The surface that this antibody covers on GroES, a co-chaperonin from candidate-phyla bacteria, is made largely of strands and loops, with hydrophobic side chains lying among acidic and basic ones. The structures and binding effects described here were computed, and however plausible they seem, none was measured.

The target sequence: MSKKVQPLGDKLLVRPYSKEEKTESGIILPETSSKERPEEGEVLAMGNGARDDSGKLIPIEDVTVGDRVVFTKYGPQEIKVDGEELLIVSIKDILAKIEE

The starting Fv: VH: QVQLVQSGAEVKKPGSSVKVSCKASGGSSRGLLISWVRQAPGQGLEWMGWILISPGYTNYAQKFQGRVIITADESSNTAYMELNSLKSEDTAVYYCAKRPSYGRGVPDKALGLVLAIWGQGTMVTVSS VL: DIVLTQTPLSLPVSLGDQASISCRSSQSLLRRRSGNGLHWYLQKPGQSPKLLIYKASNRLSGVPDRFSGSGSGTDFTLKISRVEAEDLGVYFCSQSLPNPPITFGAGTKLELK

Folding the sequences together gives this model.
């Protein structure tokens, strides 16, 4: 019954962490000088990569399914899947991976 | 210290189906990505697909697309692999395997999808 | 799919010999930030595969230092400096880049002469 959302290109499907979960990490990146916390989430699925000008597939290199990532707040597109709010995030908007 | 424990050996007739379970003990369901890999007697290893336990998202190897169904029960951290329309060529040991958990031992940049933790294997024999 | 070709498929040795196993990939496994997505496993008879070397050259904790991995891109080697009885079995290389599928070499059986 549940539908799988398969991101295309260089996109990632991300499940955002709750406010409580983000407080746990405590990460505030310098380039967000407004003191606004960046978003965190878990990568649920990823695209096969973007094609360059010659048509060559350039795969996503730095993240994979299951990673916890930090990303810009206003770049991602929100979608709802089975009542759950998820995000479509370009790899370009991923700022970091969280290692525990 | 997550361990993977699989269901017991099965003997099946051609044309039937088998469903093998893999329980991940001692951890959170978050980031829990379980692969299924099989090995026919005396043969090499074949990756069949994976599932991210929560929320149950799958990817399948092309060879098995349409015949394999991988599912999960998030509440019990259990993955299942169902293989349909069995043939004698499907006689194999079926393994579940996962990458290391975050944080301990291996840095995330070393991890990718390396299969460091393996279940004990489940022998599935398909014979008339 | 990325094809991994192992040579030799069978490697008879005497205990104490040096052993060398090659794995060649159909595509480069090198990534600028992640390194080489090539891993080595040992499967002893009746057991599950066990990870020995990850990312071409990194020994997993508890793996003896007689095992070493080298190579980059498409050509990789696993060496055992002095083979012991516990080293006998089948060695597999495997690749796991961020996108599936995961693929394996056909295996190299390390066995006594």
């Amino acid at each position: 019954m549940s539908k799988k959302v398969q991101p295309l290109g260089d996109k990632l499907l991300v499940r955002p962490y709750s406010k409580e979960e983000k407080t746990e990490s405590g990460i505030i990146l310098p380039e967000t000088s407004s003191k606004e916390r960046p978003e965190e989430g878990e990568v649920l699925a990823m695209g096969n990569g973007a094609r360059d000008d010659s048509g060559k597939l350039i795969p996503i290199e730095d993240v994979t399914v299951g990673d916890r990532v930090v990303f810009t707040k206003y770049g991602p597109q929100e979608i709802k899947v089975d009542g759950e709010e998820l995000l479509i995030v370009s790899i370009k908007d991923i700022l970091a991976k969280i290692e525990e | 210290q997550v361990q993977l424990v699989q269901s017991g050996a099965e003997v099946k007739k051609p044309g039937s189906s088998v469903k093998v379970s893999c329980k991940a003990s001692g951890g959170s369901s978050r980031g829990l990505l379980i692969s299924w890999v099989r090995q026919a007697p005396g043969q090499g290893l074949e990756w069949m697909g994976w599932i991210l336990i929560s929320p149950g998202y799958t990817n399948y190897a092309q060879k098995f697309q349409g015949r394999v169904i991988i599912t999960a029960d998030e509440s019990s951290n259990t993955a299942y692999m169902e293989l349909n329309s069995l043939k004698s060529e499907d006689t194999a040991v079926y393994y579940c395997a996962k990458r290391p958990s975050y944080g301990r031992g291996v840095p995330d940049k070393a991890l990718g999808l390396v299969l460091a933790i393996w279940g004990q294997g489940t022998m599935v024999t398909v014979s008339s | 799919d990325i094809v991994l070709t192992q040579t030799p498929l069978s490697l008879p040795v005497s205990l104490g010999d040096q052993a060398s196993i090659s794995c060649r990939s159909s595509q480069s496994l090198l990534r600028r930030r992640s390194g080489n997505g090539l891993h080595w496993y040992l499967q002893k008879p009746g057991q599950s595969p066990k990870l020995l070397i990850y990312k071409a050259s990194n020994r997993l904790s508890g793996v003896p230092d007689r095992f070493s991995g080298s190579g980059s891109g498409t050509d990789f080697t696993l060496k055992i400096s002095r083979v012991e009885a516990e080293d006998l079995g089948v060695y597999f290389c495997s690749q796991s880049l961020p996108n599936p599928p995961i693929t394996f070499g056909a295996g190299t059986k390390l066995e006594l002469k």

Numbering runs sequentially along each chain. Antibody residues carry the label VH or VL, and unlabelled residues belong to the target. At the start, CDR-H2 lay over Leu13, Leu44 and Val65, CDR-H3 reached Asp67 and Glu99, and CDR-L1 met Glu61 and Asp62. Each candidate was compared with the template, the best design up to that point.

## Candidate 1

VH Ser54→Glu/Tyr57→Ile was predicted to impair binding severely. In CDR-H2, the serine had hydrogen-bonded to Arg15, and the tyrosine had rested against Lys4, Leu13 and Leu44. The mutant could not be placed reliably, so the cause was unclear, though losing the broad ring may have mattered.

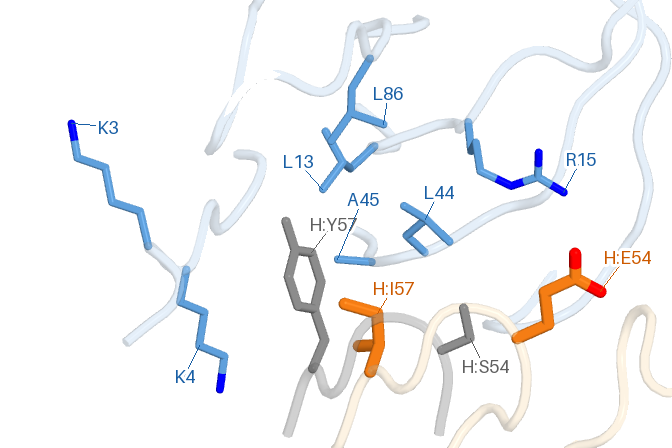
VH Ser54→Glu/Tyr57→Ile near Lys4, Leu13, Arg15 and Leu44, with old side chains gray, new ones orange and target residues blue. Dashes in these pictures mark polar contacts in a single prediction; some don't hold up in repeat predictions, and the text doesn't count them.

## Candidate 2

VH Tyr57→Gln/Gly103→Ser underperformed in silico. Glutamine only grazed the patch that tyrosine had covered, plausibly because a flexible amide suits leucines poorly. In CDR-H3, the glycine's faint contact with Glu100 faded, while VH Leu113 gained contact with Thr64.

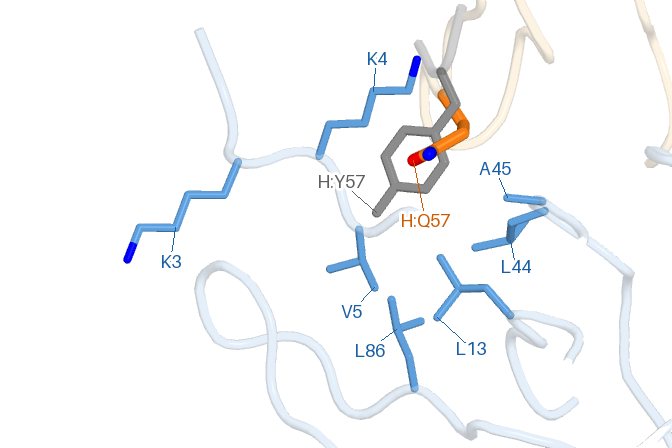
VH Tyr57→Gln beside Lys4, Leu13 and Leu44.

## Candidate 3

With VH Arg99→Met/Asp108→Glu, both in CDR-H3, the design came out far behind in the prediction. The arginine had formed a salt bridge with Asp67 and hydrogen bonds to the backbone of Val65 and Gly66, while the aspartate had touched Glu99. A methionine side chain cannot supply those bonds, but without a dependable model this explanation remained tentative.

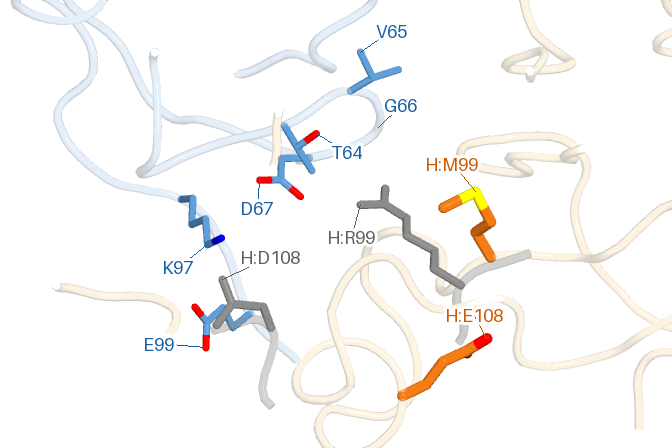
VH Arg99→Met/Asp108→Glu around Val65, Gly66, Asp67 and Glu99.

## Candidate 4

VH Pro55→Ser/Tyr102→Pro left predicted binding about the same, and the template stayed. Serine in CDR-H2 still lay against Leu44, while proline in CDR-H3 gave up the tyrosine's hydrogen bond to Asp67 and merely brushed Glu100. VH Ser54 traded a hydrogen bond to Arg15 for one to Glu42, and some VL contacts with Glu61 disappeared. Gains and losses may have balanced.

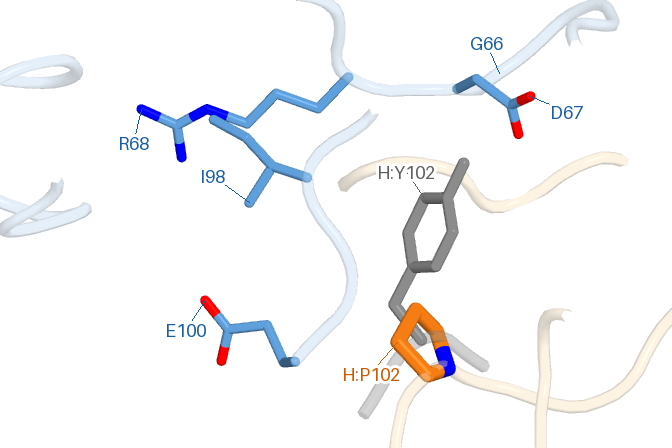
VH Tyr102→Pro near Asp67 and Glu100.

## Candidate 5

The CDR-H1 pair VH Gly31→Tyr/Leu33→Thr was far inferior by the score. The glycine's backbone had hydrogen-bonded to Glu42, and the leucine had only skimmed Val65. No trustworthy arrangement emerged for the mutant. Replacing glycine may have restricted the loop's shape, though the contacts could not show this.

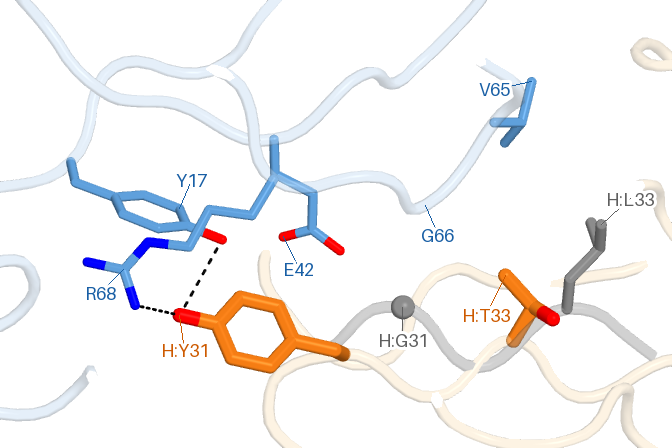
VH Gly31→Tyr/Leu33→Thr near Glu42 and Val65.

## Candidate 6

VH Ser54→Gly/Tyr57→Met was predicted to destabilize the complex greatly. Glycine removed the hydroxyl available to Arg15, and methionine replaced the flat ring over Lys4, Leu13 and Leu44 with a flexible chain. The binding geometry was again unresolved, so neither mutation could be singled out.

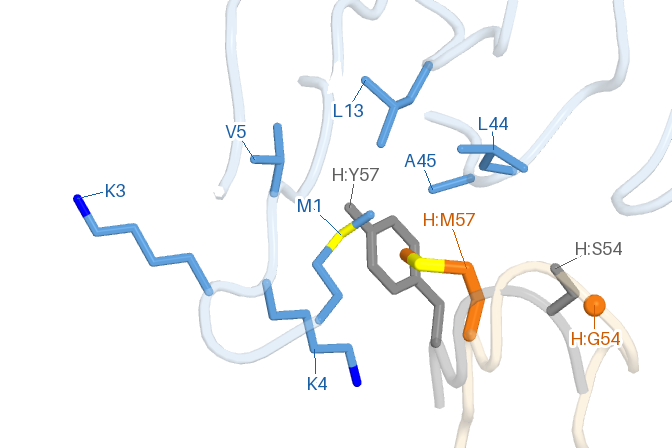
VH Ser54→Gly/Tyr57→Met beside Lys4, Leu13 and Leu44.

## Candidate 7

VH Tyr102→Arg/VL Arg31→Leu came out far ahead in the prediction. The arginine left behind the tyrosine's bond to Asp67 and settled against Glu99, where a positive charge should be welcome. In CDR-L1, leucine kept the contact with Glu61, VL Arg32 gained Ile58, and the backbone of VL Arg33 and Ser34 bonded to Glu61.

A better-seated loop may have outweighed losses elsewhere, including VH Trp50 against Val65, but the credit could not be divided. Both mutations entered the template.

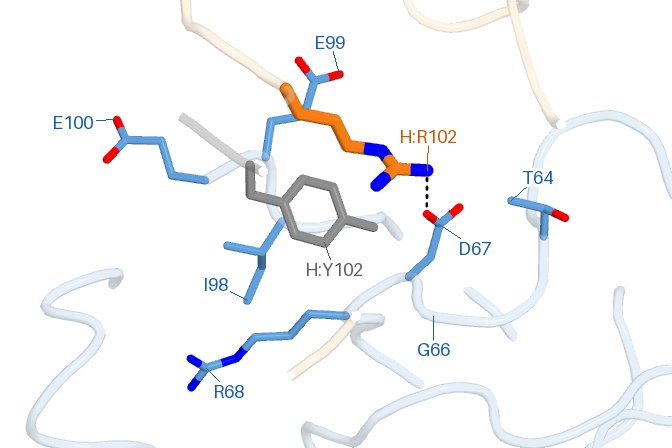
VH Tyr102→Arg near Asp67, Glu99 and Glu100.

## Candidate 8

VH Ser54→Arg/Pro55→Ser was predicted to improve binding. Arginine exchanged the hydrogen bonds to Arg15 for salt bridges with the helical residues Glu21 and Glu24, which apparently offset sitting near Arg15's like charge. Serine hydrogen-bonded to Glu42, whereas proline had leaned on Leu44.

Nearby, VH Tyr57 gained a bond to the Val5 backbone, VH Gly31 lost its bond to Glu42, and VH Arg30 left Arg15 and Glu21 for the vicinity of Arg68. Both mutations were carried forward.

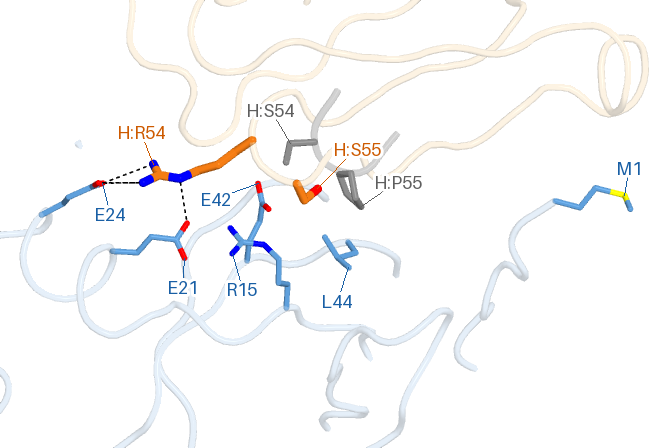
VH Ser54→Arg/Pro55→Ser among Arg15, Glu21, Glu24, Glu42 and Leu44.

## Candidate 9

VH Leu52→Gln/Arg54→Lys underperformed badly in silico. The CDR-H2 leucine had nestled against Leu44, Val65 and Gly66. Glutamine stayed there and added backbone hydrogen bonds, which may not have repaid burying a polar group. Lysine kept the salt bridge to Glu21 but lost Glu24, suggesting that arginine's wider charged group spanned the pair better.

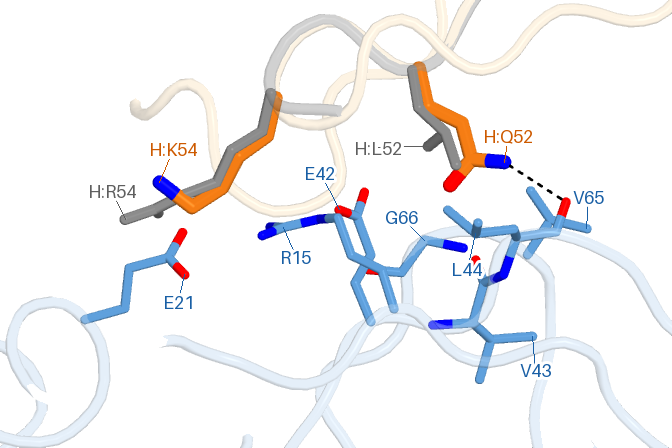
VH Leu52→Gln/Arg54→Lys near Glu21, Leu44, Val65 and Gly66.

## Candidate 10

By the score, VH Arg30→Lys/Leu52→Phe was inferior by a wide margin. In the template, the CDR-H1 arginine had bridged to Glu24 and Glu100, while lysine retained only the unfavorable proximity to Arg68. Phenylalanine kept leucine's contacts and added Glu42, but its bulk may have shifted the antibody. VL Ser34 lost its bonds to Glu61, and new contacts formed with Met46, Asn48 and Val65.

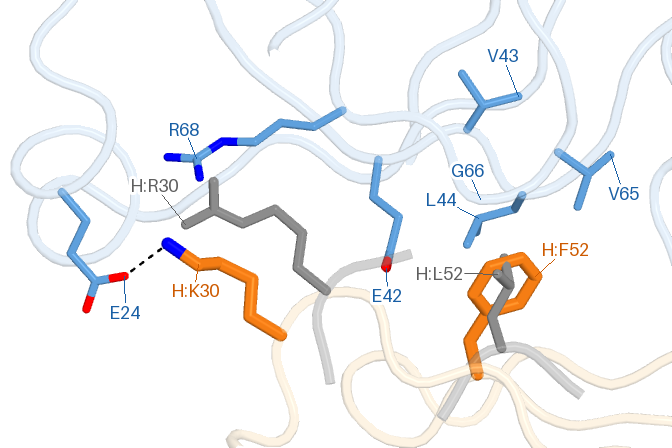
VH Arg30→Lys/Leu52→Phe around Glu24, Leu44, Val65 and Arg68.

## Candidate 11

For VH Tyr57→Ile/VL Arg32→Tyr, the model predicted a strongly destabilized complex. Isoleucine reached only Leu44, giving up Lys4, Leu13 and the bond to Val5. The new VL tyrosine preserved arginine's contacts with Ile58 and Glu61, which pointed toward the VH mutation, although a positive charge was also lost, along with VL contacts to Pro59 and Met46.

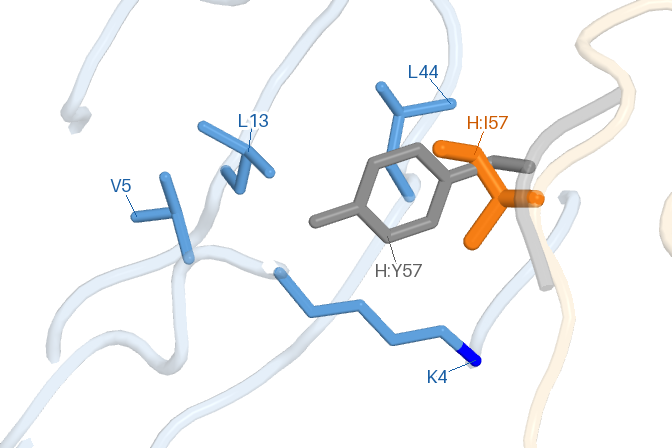
VH Tyr57→Ile beside Lys4, Val5, Leu13 and Leu44.

## Candidate 12

VH Leu52→His/VL Leu31→Tyr fell far behind in the prediction. Histidine hydrogen-bonded to Glu42 and kept Val65 but let go of Leu44 and Gly66, while tyrosine touched Pro59 and Glu61 as leucine had. Neighboring VH residues gained bonds to Glu42, and VL Asn99 lost its bond to Met46. The polar gains perhaps failed to replace leucine's hydrophobic fit.

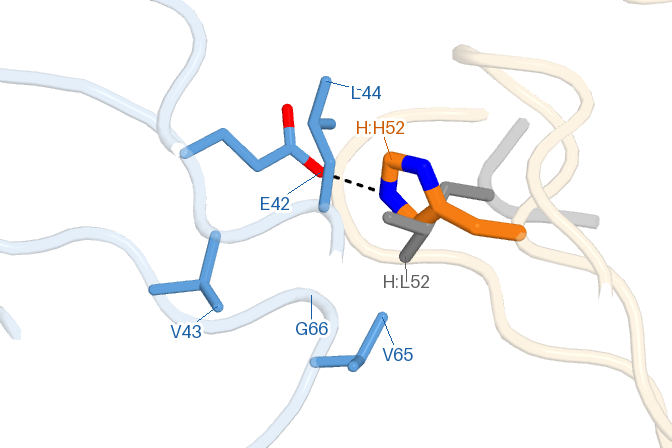
VH Leu52→His near Glu42, Leu44, Val65 and Gly66.

## Candidate 13

VH Arg54→Ser/VL Arg33→Tyr was predicted to impair binding. Restoring serine recovered a backbone bond to Arg15 and added a bond to Glu42, but removed the salt bridges to Glu21 and Glu24. Tyrosine touched Asp62 without arginine's salt bridge, and CDR-L1 lost hydrogen bonds to Glu61. Weaker charge pairing at either site could explain the result.

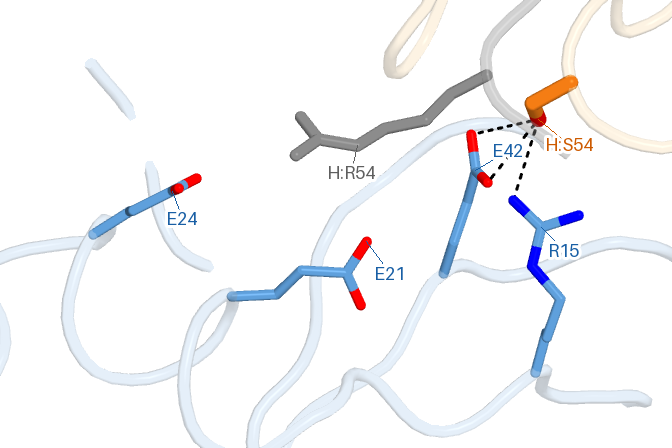
VH Arg54→Ser among Arg15, Glu21, Glu24 and Glu42.

## Candidate 14

VH Arg30→Ser/Tyr57→Thr was inferior by the score. Serine escaped the like charge of Arg68 but offered just a hydrogen bond to Glu100 in place of the bridges to Glu24 and Glu100. Threonine touched only Leu44. New bonds from VL Asn99 to Gly47 and Asn48 apparently did not make up for these shorter side chains.

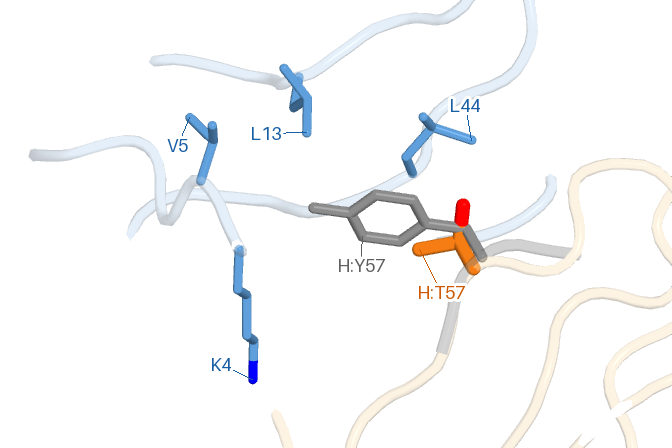
VH Tyr57→Thr beside Lys4, Val5, Leu13 and Leu44.

## Candidate 15

In silico, VH Gly31→Leu/Tyr57→Phe underperformed heavily. The glycine had lightly touched Glu42 and Gly66, and leucine found no lasting partner. Phenylalanine kept Leu13 and Leu44 but lost Lys4 and the bond to Val5, while VH Leu52 slipped off Gly66. The missing hydroxyl, a less adaptable CDR-H1, or both may have been responsible.

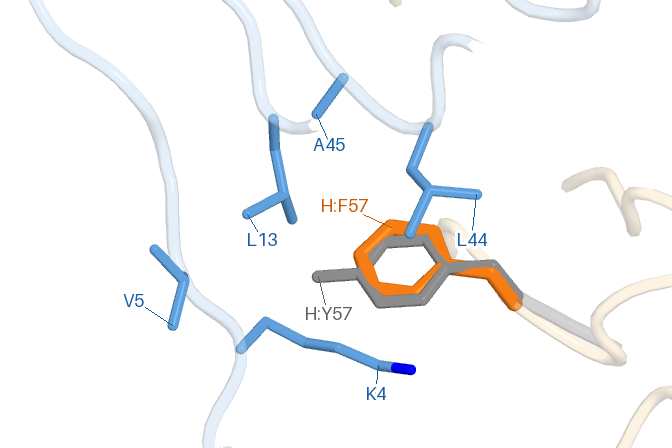
VH Tyr57→Phe beside Lys4, Val5, Leu13 and Leu44.

## What the target asks of a binder

The best design was candidate 8, carrying VH Ser54→Arg/Pro55→Ser/Tyr102→Arg and VL Arg31→Leu. It was far superior to the start by the score, and its interface was modelled with confidence.

The final sequence: VH: QVQLVQSGAEVKKPGSSVKVSCKASGGSSRGLLISWVRQAPGQGLEWMGWILIRSGYTNYAQKFQGRVIITADESSNTAYMELNSLKSEDTAVYYCAKRPSRGRGVPDKALGLVLAIWGQGTMVTVSS VL: DIVLTQTPLSLPVSLGDQASISCRSSQSLLLRRSGNGLHWYLQKPGQSPKLLIYKASNRLSGVPDRFSGSGSGTDFTLKISRVEAEDLGVYFCSQSLPNPPITFGAGTKLELK

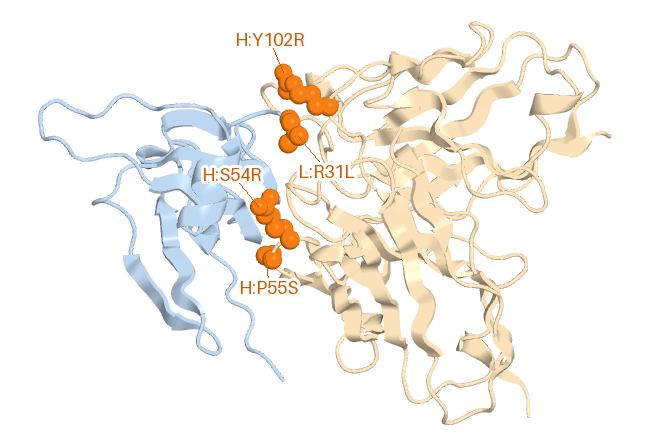
The whole final complex, with the target pale blue, the binder pale orange and side chains that differ from the start as orange spheres.

The predictions favored a hydrophobic center flanked by charge pairs, although mutations always came two at a time and individual preferences remain inferences. At the center, VH Trp50 and Leu52 covered Val65, with the leucine also meeting Leu44. VH Tyr57 supplied both a ring for Lys4, Leu13 and Leu44 and a hydrogen bond to the Val5 backbone.

Around that center, the predictions favored arginine at VH 30 for Glu24 and Glu100, at VH 54 for Glu21 and Glu24, and at VH 102 for Glu99. VH Arg99 bonded to the Val65 backbone, and the small, polar VH Ser55 suited Glu42. In VL, Leu31 lay against Pro59 and Glu61, Arg33 paired with Asp62, and the CDR-L1 backbone held Glu61.

The predictions argued against replacing VH Tyr57, putting polar or aromatic residues at VH 52, enlarging VH Gly31, or exchanging the salt-bridging arginines, even for lysine at VH 30 or 54. Added hydrogen bonds were no guarantee of better predicted binding when packing or charge pairing was lost alongside them.